# Minibinder mutations at the sheet edge of a plant thioesterase domain

Target sequence: MGISADAIARNGEALALSEMSLKFLGPLRSGDRFVVKVRISGSSAARIFFEHAVFKLPNQEPILEAKAIAICLDKNYRPVRIPPELRSKVVQYLRNEGLM

Starting 73-residue minibinder: MELTKIATFEYPDDEDGRVVFEVWLDEDDNSLYLVIYADEDAPNVFAIEMAGVPATVEVEREDNSVTIRFKYN

Folding the sequences together gives this model.
Amino acid sequence: MGISADAIARNGEALALSEMSLKFLGPLRSGDRFVVKVRISGSSAARIFFEHAVFKLPNQEPILEAKAIAICLDKNYRPVRIPPELRSKVVQYLRNEGLM
Amino acid sequence: MELTKIATFEYPDDEDGRVVFEVWLDEDDNSLYLVIYADEDAPNVFAIEMAGVPATVEVEREDNSVTIRFKYN
Repeated sequence: MGISADAIARNGEALALSEMSLKFLGPLRSGDRFVVKVRISGSSAARIFFEHAVFKLPNQEPILEAKAIAICLDKNYRPVRIPPELRSKVVQYLRNEGLM
Repeated sequence: MELTKIATFEYPDDEDGRVVFEVWLDEDDNSLYLVIYADEDAPNVFAIEMAGVPATVEVEREDNSVTIRFKYN
């Protein structure tokens, strides 16, 4: 299976998808080889930004681009700030990737 | 499971015909499915699993893109 269900919306019990944007950049055909790259690209006090990309092999032609915004919800399904523990993990990830 | 097709994109291909991209929404849990049809009818399906939290879903389409927004309380 190519890209599976764990790419965007499920990062634990509190996360929800706020926005998903897909751009279609080129064709994929039966038998093509491709790679999927996924990363957290940024964060604010209340949002986590994800980027996904699909590239055809061997020349890495871009096929699809996806951007997502995740938020945290409280028990009443209202947006809240990212909990401190999750925020710390996201910030550490971004520093390790050189994005902060 | 209640699937609704929310976007279709067609990419002409001179060699093997057309490539069709479809985006489907599962109305029960708000999961998204990206389906890619090659000219040989051998679809690839990519699923983006959602939390299943109730939301109002808004869809915006442009020439070669689609944006899906989920609005909560």

The target is a thioesterase domain-containing protein from flowering plants (Mesangiospermae), possibly just one domain of it. The site centers on its Ala16 to Phe24 strand, which pairs backbone to backbone with binder strand 6. Beyond the target's Phe24 comes a loop carrying Pro27, Leu28, Arg29 and Ser30, while its Leu73 and Tyr77 flank the strand's other end.

None of these binders has been made or assayed; structures and binding effects alike are computed. Each variant is compared with its parent, the best design up to that point.

## Around the paired strands

M50K+V53P is predicted to render the binder more potent. In the binder loop after strand 4, Met50 touches the target's Leu17; Lys50 has no lasting contact, but binder Glu49 takes up that leucine. Pro53 keeps valine's contacts with the target's Leu73 and Tyr77 and adds Ala16. Proline may steady the loop against this nonpolar patch, though neither mutation is tried alone. This variant becomes the parent.

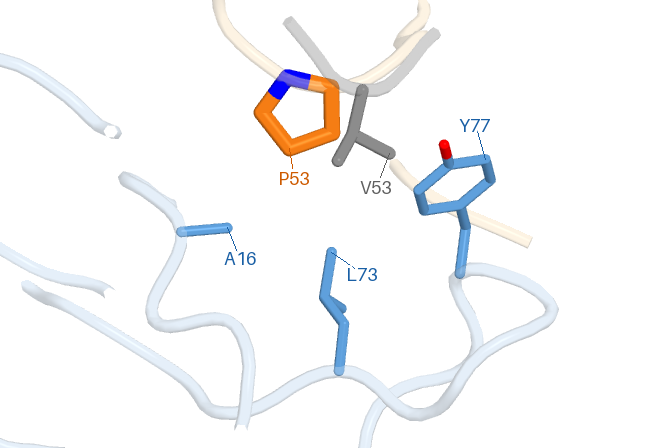
V53P beside the target's Ala16, Leu73 and Tyr77, with the old side chain gray, the new one orange and target residues blue. Dashes in these pictures mark polar contacts in a single prediction; the discussion ignores those that don't recur across predictions.

With V66A installed, the design is expected to prove an inferior binder. Position 66, on strand 6, keeps its backbone hydrogen bond to the target's Leu22, but alanine loses valine's side-chain contact with that residue. Strand pairing apparently needs nonpolar packing alongside it, so Val66 stays.

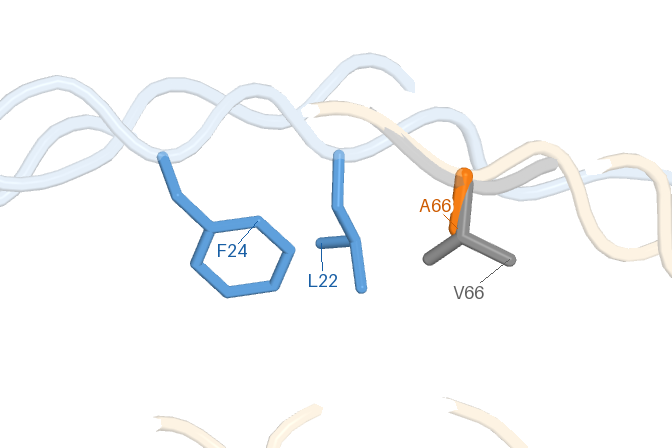
V66A with the target's Leu22 and Phe24.

## The target's loop and the binder's outer strands

Compared with the parent, the binder carrying A38Y shows essentially no change in predicted affinity. Either side chain on strand 3 rests against the target's Arg29. Binder Asp16 gains a salt bridge to that arginine, while binder Asp39 loses its hydrogen bond to the target's Ser30. There seems to be room for a ring but no net benefit, and the parent is kept.

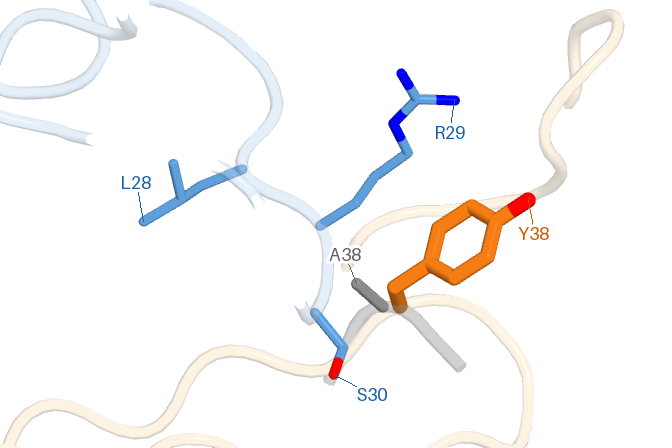
A38Y near the target's Leu28, Arg29 and Ser30.

Our model suggests that T4V+E62G has little effect on recognition of the target. These positions, on binder strands 1 and 5, make no persistent target contact before or after, which probably explains the result. The pair is not carried forward.

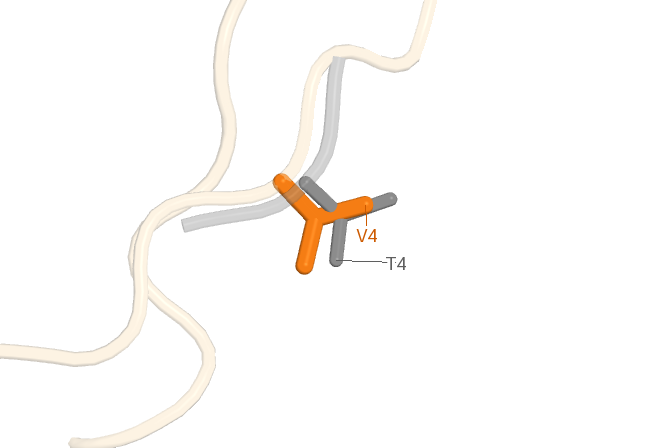
T4V, with no target residue close enough to be drawn.

Carrying D16F+V19F, the binder is predicted to attach less firmly. In a binder loop, Phe16 preserves aspartate's contact and backbone hydrogen bond with the target's Arg29, but gives up a negative charge beside it. On strand 2, Phe19 still meets the target's Pro27 and swaps Arg29 for Leu28. Aromatic bulk may suit this partly polar area poorly, though either mutation could be responsible. Both are dropped.

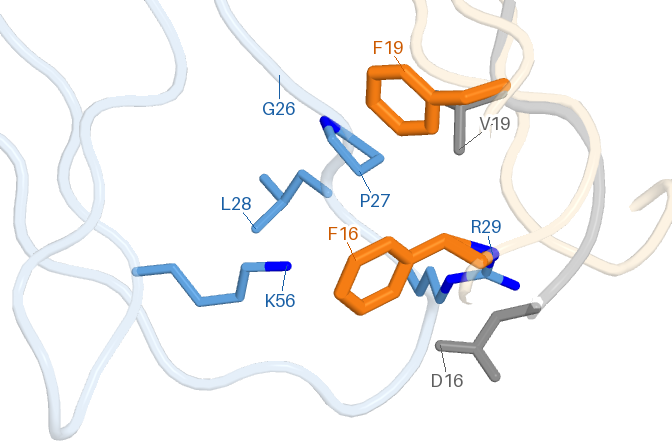
D16F+V19F by the target's Gly26, Pro27, Leu28, Arg29 and Lys56.

## The binder's sheet over Leu22 and Phe24

According to the prediction, V23R makes the binder far worse at holding the target. Val23, on strand 2, only grazes the target's Leu22 and Phe24. With arginine, no reliable bound arrangement emerges, so its contacts cannot be read. A long, charged side chain plausibly disrupts this hydrophobic region or the binder's own fold. The parent stands.

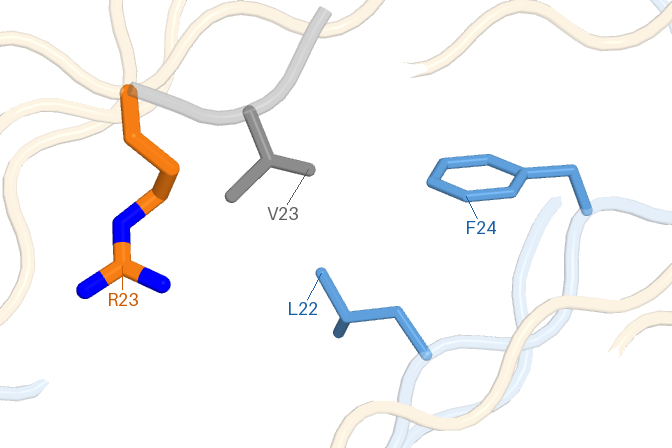
V23R laid onto the parent's pose, beside the target's Leu22 and Phe24.

A47N renders the binder less potent in the model. Ala47, on strand 4, just brushes the target's Met1, and asparagine finds no regular partner. So small a contact change does not explain the result. Alanine is retained.

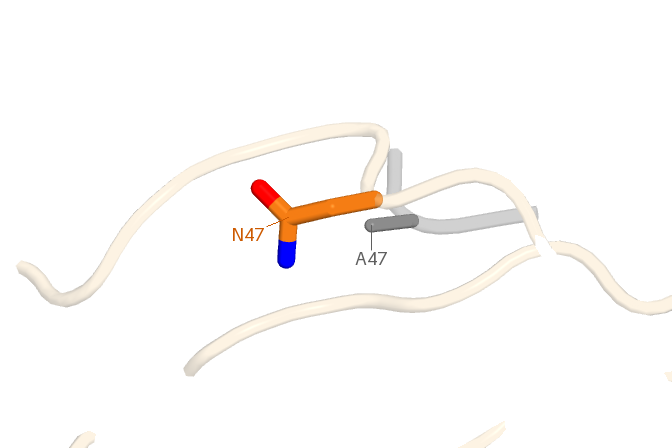
A47N, with no target residue within drawing range.

With F21I in place, the prediction is for an inferior binder. Phe21, on strand 2, reaches both Phe24 and Ile63 of the target, whereas isoleucine reaches only Phe24. Binder Leu34 also loses touch with Phe24. The broad ring likely fills this hydrophobic space better than a smaller, branched side chain, and it stays.

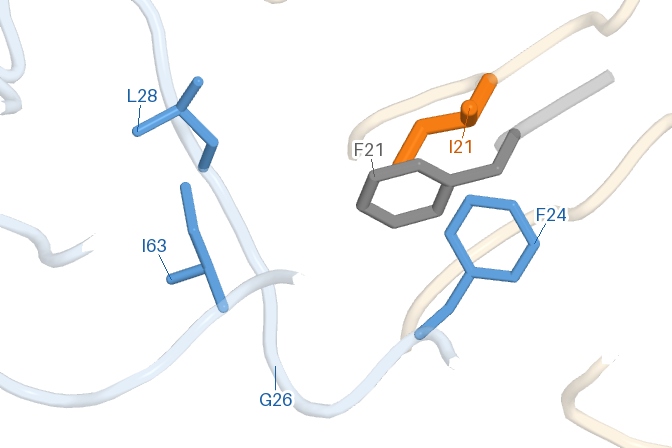
F21I among the target's Phe24, Gly26, Leu28 and Ile63.

## Polar and nonpolar contacts across the face

Relative to the parent, D14F+T67I shows a computed loss of affinity. In a binder loop, Asp14 forms a salt bridge with the target's Arg29, which Phe14 replaces with nonpolar contact to Pro27 and Arg29. On strand 6, Ile67 still touches the target's Glu19 but lacks the hydroxyl that threonine bonds to Ser21. Each mutation sacrifices a polar interaction, and either could account for the loss. Neither is kept.

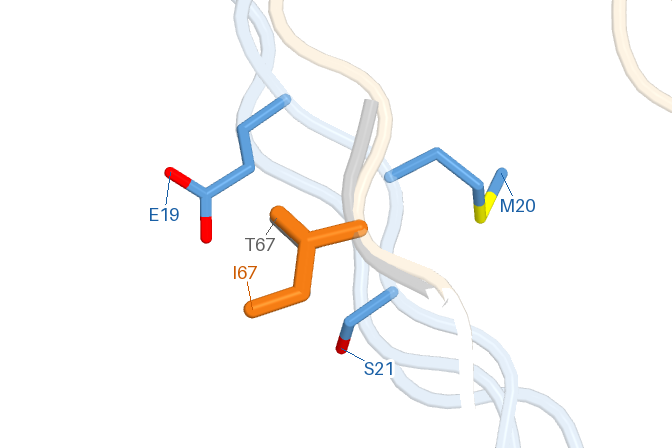
T67I facing the target's Glu19, Met20 and Ser21.

The model suggests that Y11M+K50L hinders recognition of the target. Tyr11, on binder strand 1, lies along the target's Leu25, Gly26 and Pro27; methionine misses Leu25. Binder Leu50 gains the target's Leu17, but Glu49 loses it, so that contact merely changes hands. Poorer coverage of the target's loop may matter, although the two effects cannot be separated. The parent is unchanged.

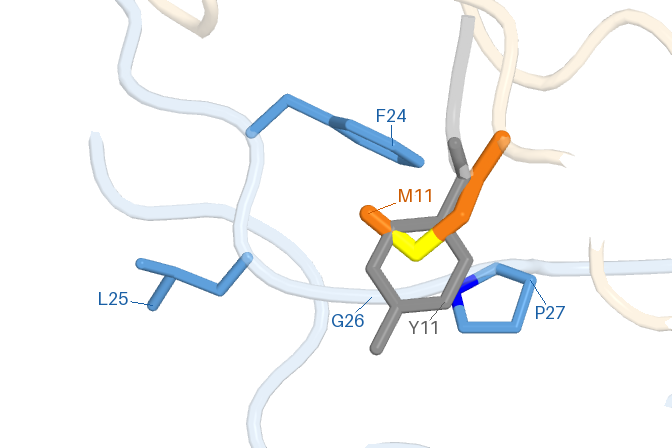
Y11M along the target's Phe24, Leu25, Gly26 and Pro27.

Carrying L34K, the binder is expected to attach less firmly. Leu34, on strand 3, sits against the target's Phe24, while lysine loses that contact and only skims the target's Leu64. A charge among these oily side chains probably gives up water without finding a compensating partner. Leucine stays.

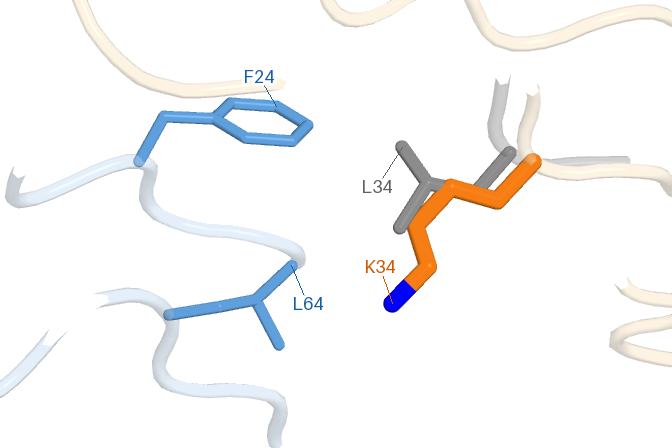
L34K with the target's Phe24 and Leu64.

## The hydrophobic stretch from Leu17 to Phe24

By the prediction, I48L+F70V leaves the binder worse at holding the target. On strand 4, leucine meets the target's Met20 as isoleucine does. On strand 6, Val70 retains phenylalanine's contacts with the target's Leu17 and Ser18, including the backbone hydrogen bond. However, binder Leu34, Pro53 and Thr67 lose their links to Phe24, Ala16 and Ser21, respectively. That suggests a shift across the interface, without showing which mutation causes it. The pair is set aside.

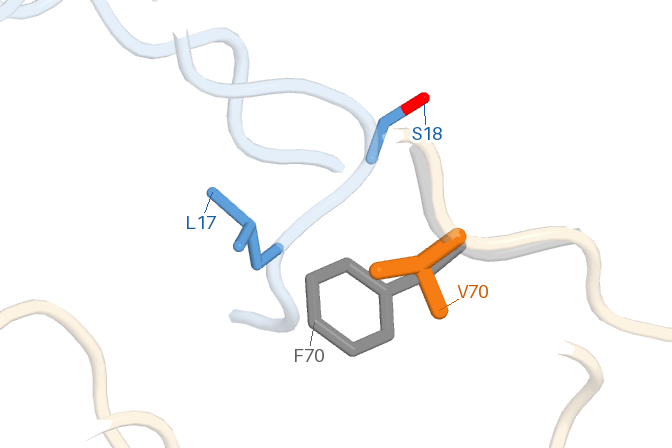
F70V next to the target's Leu17 and Ser18.

F21L+A51V is predicted to render the binder much less potent. Like isoleucine, leucine at binder position 21 keeps the target's Phe24 but misses Ile63. In the loop after strand 4, Val51 gains packing and a backbone hydrogen bond with the target's Leu17, where alanine has no steady contact. Yet binder Pro53 loses Ala16 and Pro54 loses Tyr77. Removing the ring and displacing the loop may both contribute, and neither mutation is adopted.

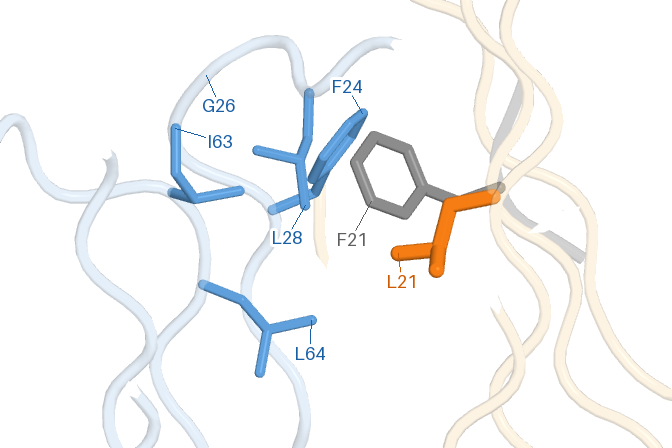
F21L amid the target's Phe24, Gly26, Leu28, Ile63 and Leu64.

With E49D+I68L installed, the modelled design proves a markedly inferior binder. Glu49, on strand 4, reaches the target's Leu17; the shorter aspartate loses it and only grazes Ser4. Leu68, on strand 6, preserves the backbone hydrogen bond to the target's Met20. Again the binder's prolines lose contacts with Ala16 and Tyr77, hinting that this end is sensitive to side-chain length or shape. The blame cannot be divided, and the parent remains.

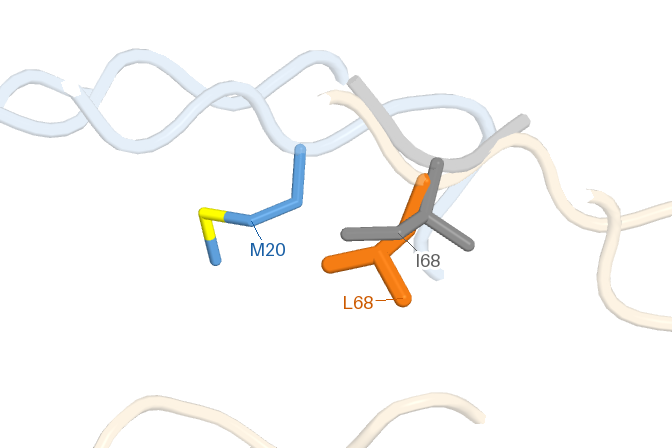
I68L opposite the target's Met20.

## The Pro27 to Ser30 loop

In comparison to the parent, the binder carrying V19S shows a predicted gain in affinity. Val19, on strand 2, touches the target's Pro27 and Arg29. Serine keeps Pro27, releases Arg29 and hydrogen-bonds to the backbone of Leu28. Binder Asp39 now forms a salt bridge with Arg29, and binder Asp41 bonds to Ser30. A small hydroxyl seems to satisfy the loop's backbone while leaving the arginine to an acidic partner, which valine and phenylalanine cannot do in the same way. This is the new parent.

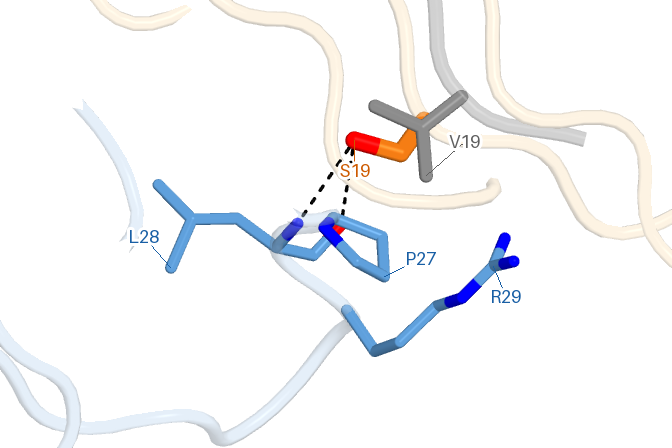
V19S beside the target's Pro27, Leu28 and Arg29.

Our model indicates that A38P hinders recognition. Proline on strand 3 keeps alanine's contact with the target's Arg29 and adds Ser30. Next door, however, binder Asp39 loses its Arg29 salt bridge and its hydrogen bond to the Ser30 backbone, and a new bridge from binder Asp14 to Arg29 apparently fails to compensate. Since tyrosine is tolerated in the earlier parent, proline's constrained backbone is a likelier cause than size. Ala38 stays.

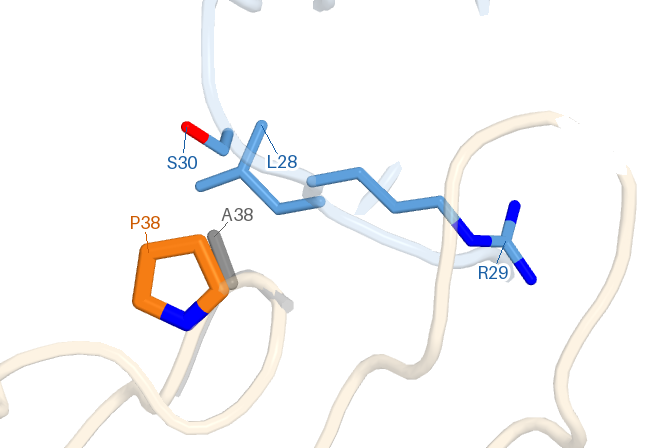
A38P against the target's Leu28, Arg29 and Ser30.

## Binder strands 4 and 6

Carrying N44I+I48L, the binder should attach more firmly, according to the model. On strand 4, Asn44 has no consistent partner, whereas Ile44 meets the target's Phe34. Leu48 contacts the target's Leu22 in place of Met20. Binder Phe21, Ala38 and Phe46 also pick up the target's Leu64, Leu28 and Val36, respectively. Broader hydrophobic packing is a plausible reason, though neither mutation is isolated. Both enter the parent.

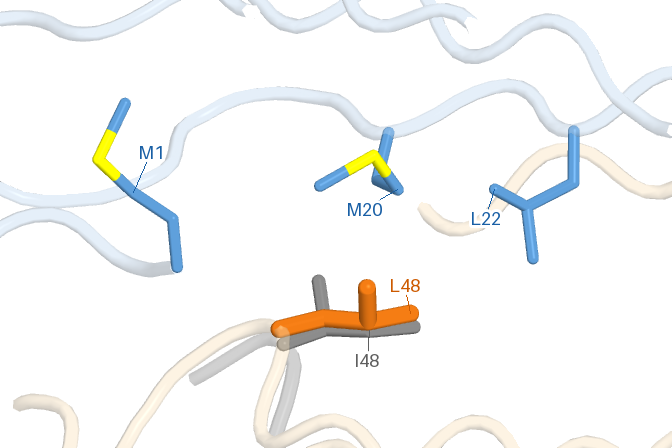
I48L near the target's Met1, Met20 and Leu22.

According to the prediction, F70V alone makes this parent far worse at holding the target. Valine again keeps the local contacts with the target's Leu17 and Ser18. But binder Leu32 loses Met20, Pro53 loses Ala16, and Glu49 loses its hydrogen bond to the Leu17 backbone. The ring seems to support the surrounding interface, which also makes F70V the likelier culprit in I48L+F70V. Phe70 is retained.

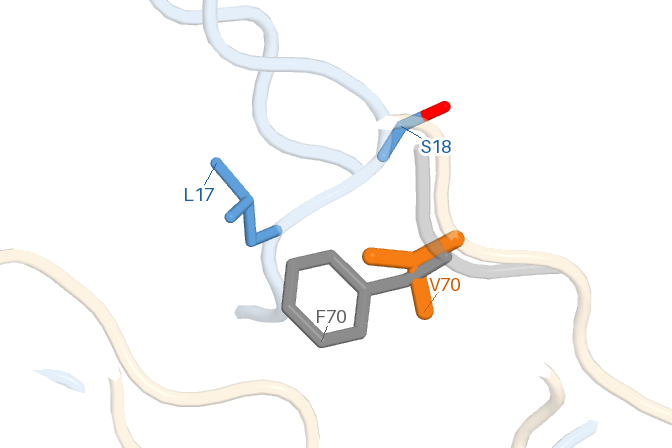
F70V with the target's Leu17 and Ser18.

V66A renders the current parent much less potent in the prediction. Val66 now contacts both Leu22 and Phe24 of the target, and alanine loses both, keeping only the backbone hydrogen bond. The binder's Glu49 and Pro53 also lose their links to Leu17 and Ala16. The penalty is larger than before, perhaps because valine has more packing to give up here. It stays.

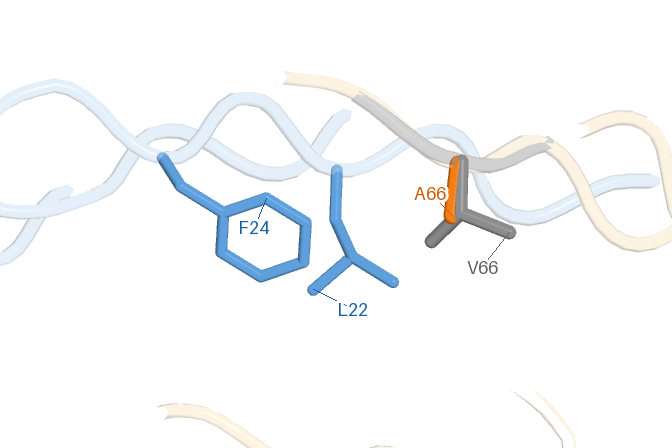
V66A facing the target's Leu22 and Phe24.

## What this target wants from a binder

The best design carries V19S+N44I+I48L+M50K+V53P. Its modelled interface is confident, and it is predicted to bind far better than the starting design.

Final sequence: MELTKIATFEYPDDEDGRSVFEVWLDEDDNSLYLVIYADEDAPIVFALEKAGPPATVEVEREDNSVTIRFKYN

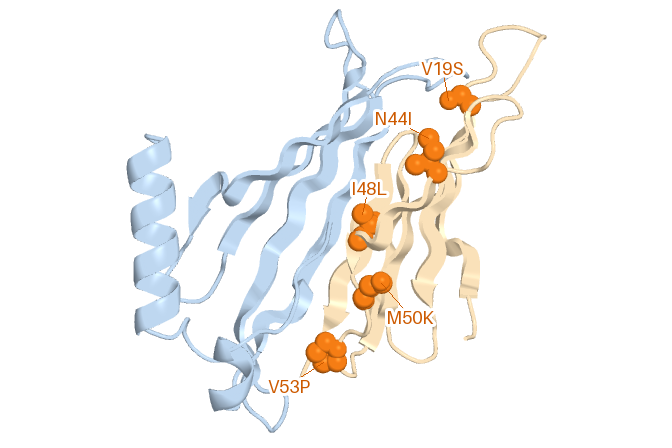
The whole final complex, with the target pale blue, the binder pale orange and side chains that differ from the start as orange spheres.

The predictions favor strand pairing along the target's Ser18 to Phe24, backed by well-fitted hydrophobic side chains. On the binder, that means aromatic rings at 21 and 70, valine at 66, and uncharged, nonpolar residues at 23 and 34. Ile44 with Leu48 extends the packing, and Pro53, introduced with Lys50, covers the target's Ala16, Leu73 and Tyr77.

At the target's loop they favor polar partners: binder Ser19 for the Leu28 backbone, and Asp39 and Asp41 for Arg29 and Ser30. Binder Tyr11, Glu49 and Thr67 also make hydrogen bonds and seem worth keeping, though each is changed only in a pair.

They disfavor shrinking binder residues 21, 66 or 70, placing a positive charge at 23 or 34, and using proline at 38 or asparagine at 47. Pairs that replace the binder's Asp14 or Asp16 with phenylalanine also fare worse. A new local contact is not enough to judge by, since several variants gain one while losing others across the interface.